Target, a Crp/Fnr family transcriptional regulator from Bacteroidales: MDSFLSRFTKRDIKSKSTLISCGEIDSNVYIVKEGIFRVSHMDGTKEITLGFALPGTMVVSWFSFYYNKPSYFQIDACCDSVVLELPKQVFDSYVKESHEFSQWALSMAQCQLYYDEMKQSVINGNAKERYISLLNNRPEILQNVPLGIVASYLGVTPQYLSYIRKQLTK
Starting binder, a 64-residue minibinder: PKKMTKKERESKMAQRMYLFQQILQVLILMTAVSTGMSQEEAPKEYEKEPEAFFEAYEKFKKED

The predicted pose of the binder on its target:
Amino acid sequence: MDSFLSRFTKRDIKSKSTLISCGEIDSNVYIVKEGIFRVSHMDGTKEITLGFALPGTMVVSWFSFYYNKPSYFQIDACCDSVVLELPKQVFDSYVKESHEFSQWALSMAQCQLYYDEMKQSVINGNAKERYISLLNNRPEILQNVPLGIVASYLGVTPQYLSYIRKQLTK
Amino acid sequence: PKKMTKKERESKMAQRMYLFQQILQVLILMTAVSTGMSQEEAPKEYEKEPEAFFEAYEKFKKED
């Protein structure tokens, strides 16, 4: 597994920098090595936070990757981060030629889907329940992502999120 | 209950498209692992209505 990672190009990404811009075509595969990225959709001046990518996960704009179409989503660094970058053509050849690489890629995608499905299963809980789920299942998000972005992800105001946090840290 | 604002409809659509992307990624890689076949043969539900795609995903999940 480590030999596959050595073929990726390492890139340092500063906090708040954009990895994949909404409306642009980006067919690269990125592996998050360090830090956390936010997945969002930009609606005029309003952003909708859809999810996060943590170390050990793949970040891909599948619209660009499979259909050569502009990305519907924007991907931004929530903190200073490091990605490993691989062009689509090389990724495709590895999947075709190596069962081991394909299994590794699948396991990373399954892990990300698990967390995205977990969000869906608790999205109808009250804000406190949603925060507690985040704390229990992905505490690194609370440790490394600005409070305003966490509030956006949970669908609450930053003020209300601060209130919830105070109740839980008594 | 049926009177959603434009913002709410857009937010719900964005959330479904994000989940669609994650499901599509898994389906394509599962196909590659199972058959050793090209990723160009991936499910083409991406251009269909999201409900049809989610139905296909639930069916696929149950068959595993």

Every structure and every verdict on binding given here is computed, resting on a score for a modelled interface, and none has been measured.

The first step made two swaps in the binder's first helix, L24F and L29K. Together they made a poorer predicted binder, so the starting sequence stayed as the working design. Neither the old side chains nor the new ones sat in a pose reliable enough to read, so the contacts cannot explain the loss. The pair introduced a larger aromatic ring at one position and a positive charge in place of a greasy side chain at the other. Which of them did the harm was not separated.

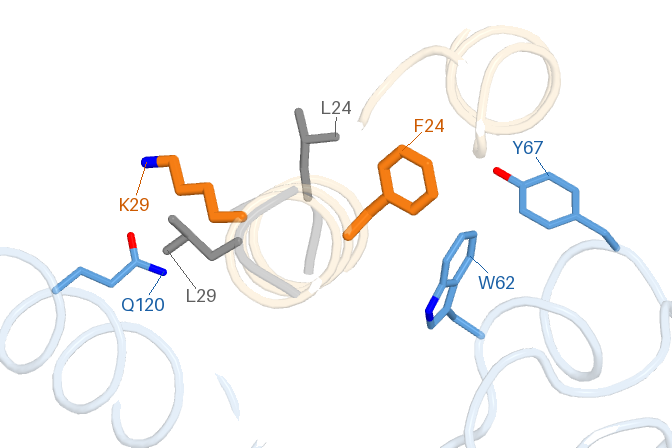
L24F and L29K, with the old side chains in gray, the new ones in orange and the target's Trp62, Tyr67 and Gln120 in blue; the old binder is laid onto the new pose. Dashes in these pictures mark polar contacts in a single prediction; only those that persist from model to model count as bonds in the text.

Next came Q15D, nearer the start of the same helix. It was predicted to be harmless, no better and no worse, and it was not carried forward. Gln15 had no dependable modelled contact in the working design, while Asp15 formed a salt bridge with the target's Lys119. Opposite charges make that pairing sensible, but one such contact was evidently not enough to shift the prediction.

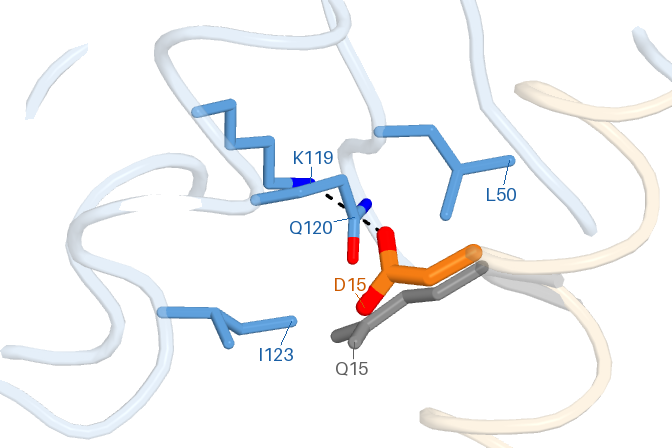
Q15D, shown with the target's Leu50, Lys119, Gln120 and Ile123.

The third step moved to the second helix with Y46K, which exchanged an aromatic side chain for a charged one. The modelled interface neither improved nor deteriorated, and Tyr46 was kept. No trustworthy placement was available for either residue, so there is no contact evidence for why the change made so little difference.

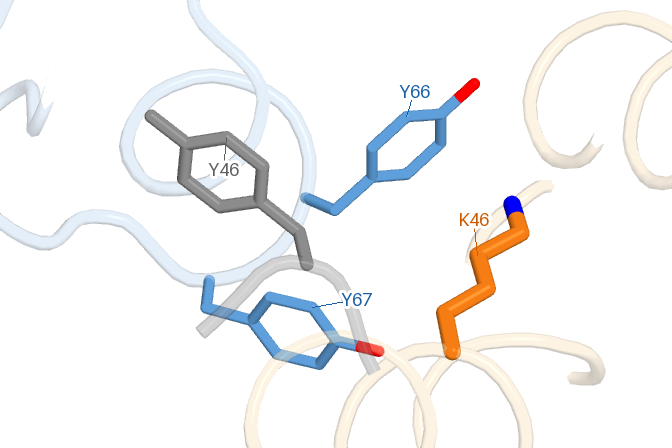
Y46K, shown with the target's Tyr66 and Tyr67; the old binder is laid onto the new pose.

Two swaps were then made together on the first helix, Q15H and Q21R. The result was a predicted loss, and both were dropped. Again the model gave no readable pose before or after. Asp had been tolerated at position 15, so that site is not closed to every change, but it remains unknown whether His15, Arg21 or the combination was at fault here.

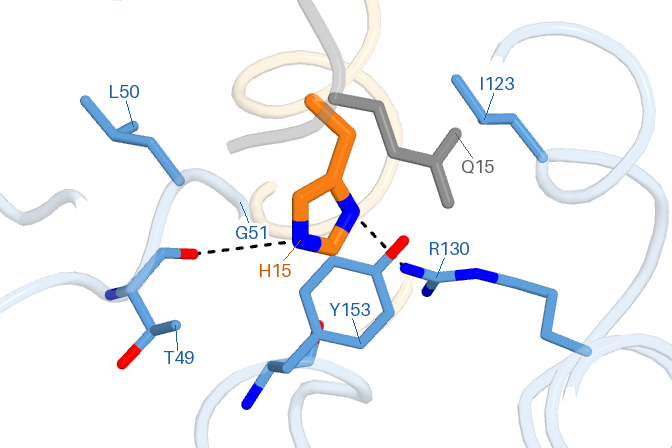
Q15H, shown with the target's Thr49, Leu50, Gly51, Ile123, Arg130 and Tyr153; the old binder is laid onto the new pose.

L19S followed, replacing a greasy residue of the first helix with a small polar one. It was predicted to be harmless, and the working design did not change. The pose was still too uncertain to show what either side chain touched, so the indifference to losing a leucine here has no structural explanation.

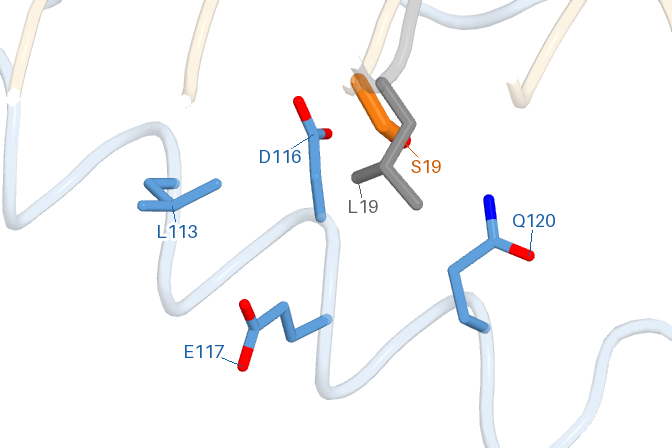
L19S, shown with the target's Leu113, Asp116, Glu117 and Gln120.

The sixth step was P50M, in the second helix. This was a predicted gain, and Met50 entered the working design. Where Pro50 had offered no reliable contact, Met50 was modelled against the target's Phe63, Tyr67 and Lys69. Methionine is long and non-polar, which probably suits a surface with two aromatic rings. With this swap in place, the working design also had contacts that could be read.

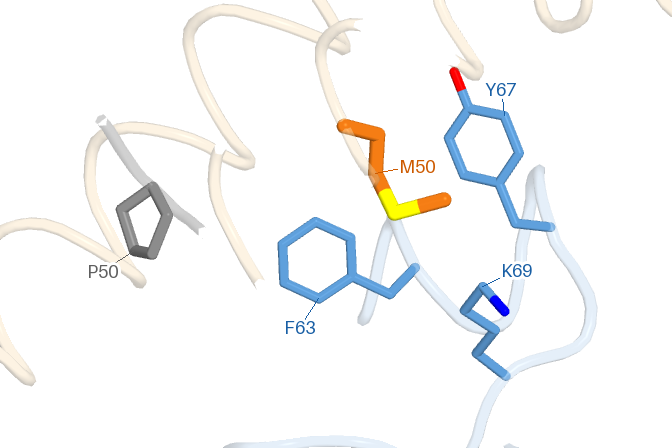
P50M, shown with the target's Phe63, Tyr67 and Lys69; the old binder is laid onto the new pose.

With Met50 in place, P43A was tried one stretch earlier in the second helix. The modelled interaction got stronger, and Ala43 was carried forward. Its own contacts do not say why: Pro43 and Ala43 both lay against the target's Tyr66 and Tyr67, and both made a hydrogen bond from the binder's backbone to Tyr67. Changes appeared elsewhere. The binder's Lys7, Glu8 and Ser11 gained contacts with the target's Gly155, Ala127 and Tyr153, while Gln25 lost Trp62 and Gln39 lost Tyr66 and Asp92.

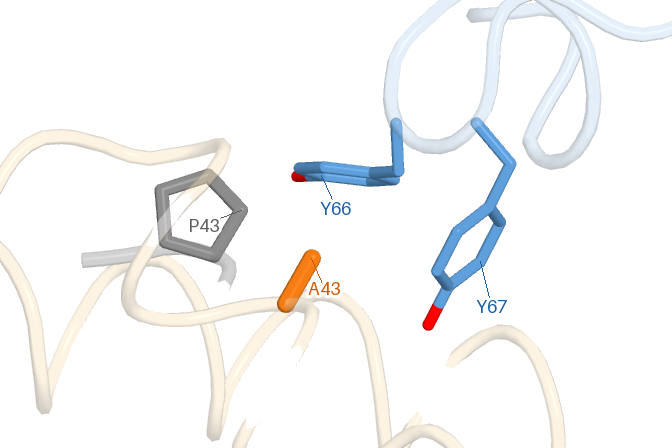
P43A, shown with the target's Tyr66 and Tyr67.

M30K came next, late in the first helix. It made no predicted difference, and Met30 stayed. Met30 had only grazed the target's Leu106 and Gln110, whereas Lys30 settled against Leu106. Other contacts were exchanged too: Tyr18, Gln25 and Leu29 of the binder picked up target neighbours, while Lys7, Glu8 and Glu10 lost theirs, including a salt bridge from Glu10 to the target's Lys46. These gains and losses may have roughly cancelled.

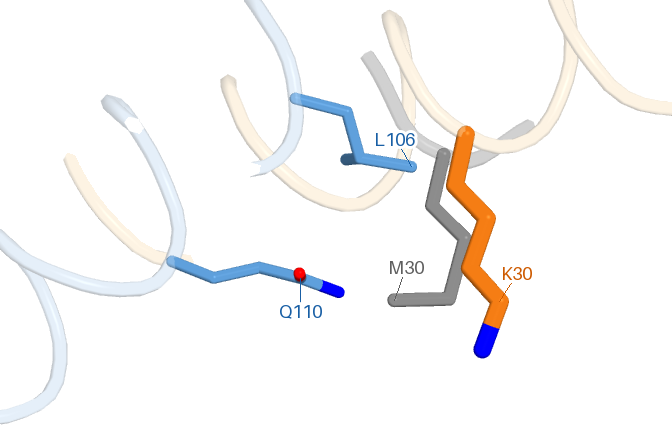
M30K, shown with the target's Leu106 and Gln110.

The following swap, I23M, sat in the middle of the first helix. Predicted binding held level, so Ile23 was retained. Both side chains rested on the target's Leu113. Each is non-polar and of similar bulk, which likely explains why the exchange counted for little.

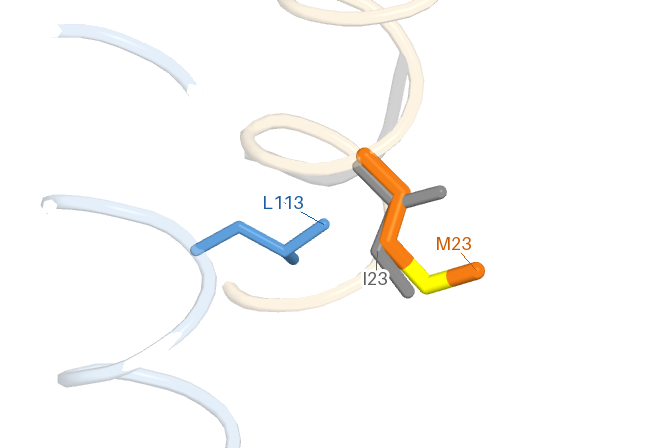
I23M, shown with the target's Leu113.

E40R then reversed a charge near the start of the second helix. It was predicted to be harmful and was not kept. Glu40 had made a salt bridge with the target's Lys88, although it also lay close to the like-charged Asp92. Arg40 had no lasting contact with the target. The likeliest reason is the loss of that attraction to Lys88, which a positive side chain cannot replace. The binder's Lys7, Glu8 and Ser11 also lost their contacts, while Ala14 and Tyr18 gained some.

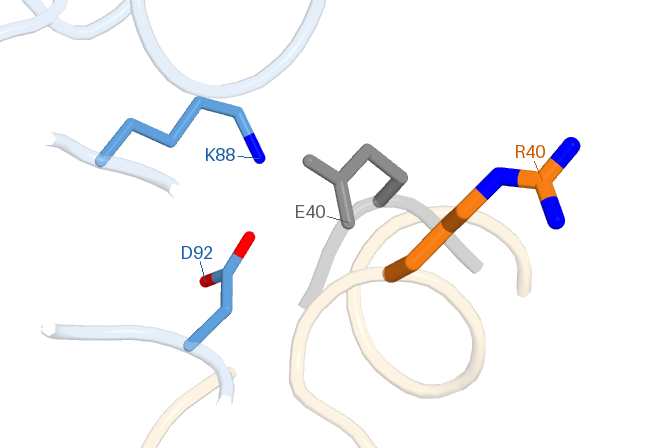
E40R, shown with the target's Lys88 and Asp92.

V26I added a little bulk in the first helix. The modelled interface was essentially unmoved, and Val26 remained. Valine had touched the target's Ala109, Gln110 and Leu113; isoleucine held on to Ala109 and Leu113. Keeping a non-polar side chain against those two probably preserved most of what mattered, even though Lys12 lost its contacts with Asn124 and Gln15 lost Ile123.

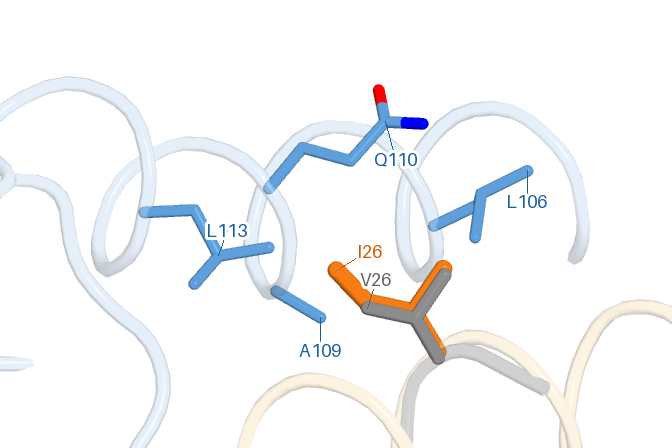
V26I, shown with the target's Leu106, Ala109, Gln110 and Leu113.

Position 19 was revisited with L19M. It was another harmless swap by prediction, and Leu19 stayed. Both residues lay against the target's Asp116 and Gln120. With serine also tolerated earlier, this site appears undemanding, perhaps because its neighbours on the target are polar rather than greasy.

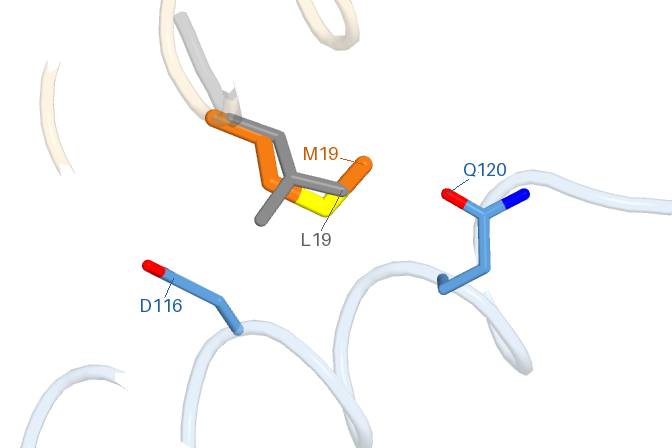
L19M, shown with the target's Asp116 and Gln120.

Two swaps came together in the next step: Y18L in the first helix and E49P in the second. The pair was a better predicted binder, and both entered the working design. Leu18 kept the contacts of Tyr18 with the target's Val39, Leu50 and Phe73, while neither Glu49 nor Pro49 had a stable target contact. Nearby, Ala14 reached Leu50, the Gln15 side chain hydrogen-bonded to the backbone of Leu50, and Met17 met Phe63; Lys7, Glu8 and Ser11 lost their contacts. A non-polar leucine suits its greasy neighbours, but the swaps were never tested apart, so neither can claim the gain.

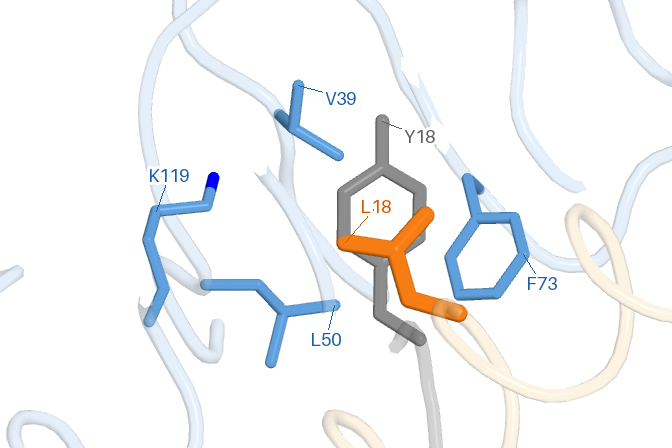
Y18L, shown with the target's Val39, Leu50, Phe73 and Lys119.

S11R put a long, charged side chain near the start of the first helix. The prediction stayed flat, and Ser11 was kept. Serine had made only slight contact with the target's Ile48 and Leu50. Arginine lay along Ile48 and hydrogen-bonded to the backbone of Thr49, Ser152 and Tyr153. Yet Leu19 lost Asp116, and Gln22 gave up Leu113 and the backbone of Ala109 for a hydrogen bond to Asp116. The new contacts may simply have been offset by those losses.

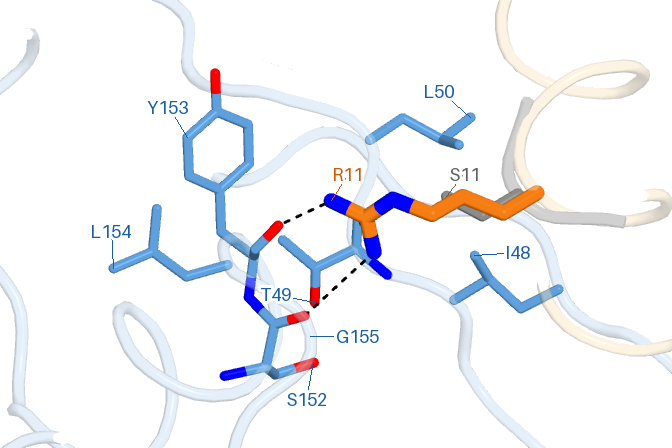
S11R, shown with the target's Ile48, Thr49, Leu50, Ser152, Tyr153, Leu154 and Gly155.

E47R reversed another charge in the second helix. This one was predicted to be harmless, and Glu47 remained. Either side chain lay against the target's Tyr67. Because that neighbour carries no charge, the sign of the charge at position 47 probably matters little.

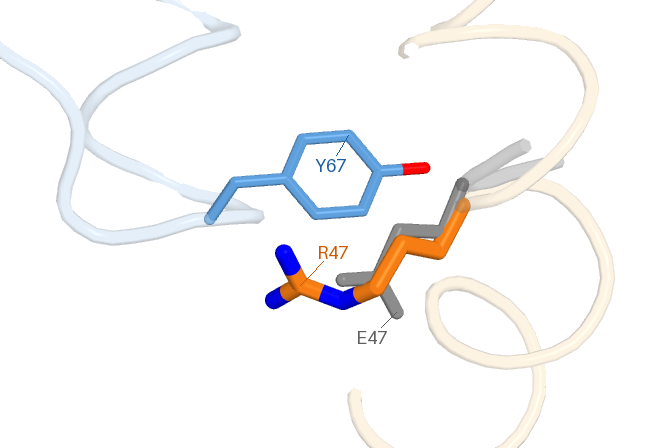
E47R, shown with the target's Tyr67.

Q25A then trimmed a polar side chain in the middle of the first helix. The modelled interface improved, and Ala25 was carried forward. Gln25 had rested on the target's Trp62 and Tyr66; Ala25 kept only Trp62. Around it, Gln15 gained a hydrogen bond to Lys119, Gln22 gained one to Trp62, and Met30 reached Leu106, while Leu29 lost Ala105. The smaller residue may have left its neighbours more room to settle.

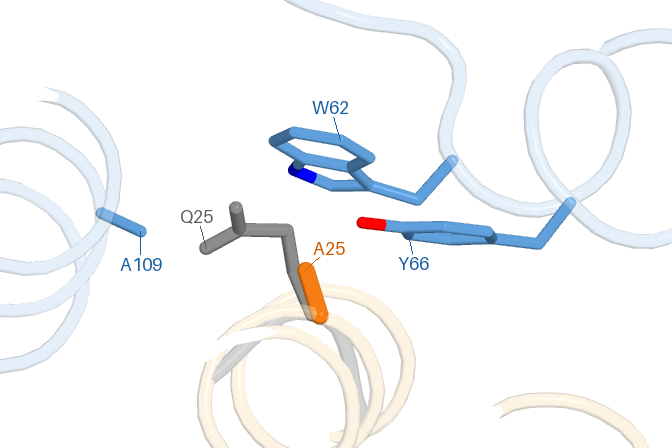
Q25A, shown with the target's Trp62, Tyr66 and Ala109.

That last working design was the best of all, and its predicted improvement over the start was large. It carries Y18L, Q25A, P43A, E49P and P50M, and its modelled interface is a confident one.

Final binder: PKKMTKKERESKMAQRMLLFQQILAVLILMTAVSTGMSQEEAAKEYEKPMEAFFEAYEKFKKED

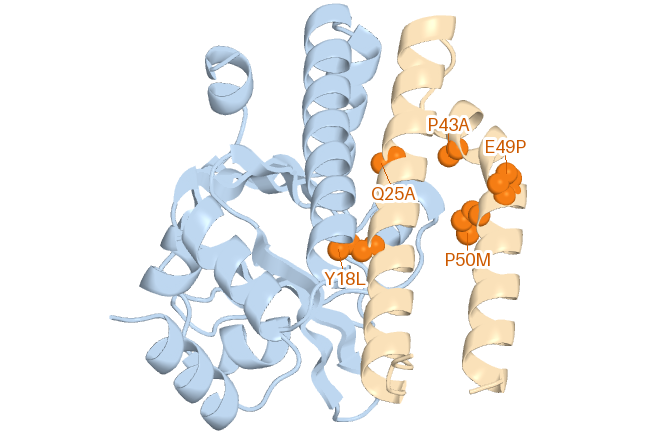
The whole final complex, with the target in pale blue, the binder in pale orange and the side chains that differ from the start as orange spheres.

The predictions favor a binder whose first helix carries most of the interface with non-polar side chains. Met17, Leu18 and Phe20 meet the target's Val39, Phe63, Tyr72 and Phe73. Ile23 and Val26 lie along Ala109 and Leu113, where a similar greasy residue serves about equally well. Ile28 faces Tyr66 and Tyr67, and Leu29 and Met30 meet Leu106. Small residues suit positions 14 and 25, beside Leu50 and Trp62 respectively.

Polar side chains have a place between these. Gln15, Gln21 and Gln22 hydrogen-bond around Leu50, Trp62, Ala109 and Lys119, and Lys12 bonds to Asn124. On the second helix, Gln39 bonds to Tyr66 and Asp92, Ala43 and Met50 sit against Tyr67, Phe54 meets Phe63, and Tyr57 meets Tyr72. A long non-polar residue at position 50 is the best-supported choice there, since P50M was tested alone.

Arginine at position 40 is best avoided, although the final model shows no contact for Glu40 itself. The pairs L24F with L29K and Q15H with Q21R also look unwise, without showing which member is to blame. Positions 19, 30 and 47 tolerated quite different side chains, so they offer freedom more than strength. One loose end is Glu10, which lies near the like-charged Asp43 of the target; a neutral or positive residue there is untested but reasonable to try.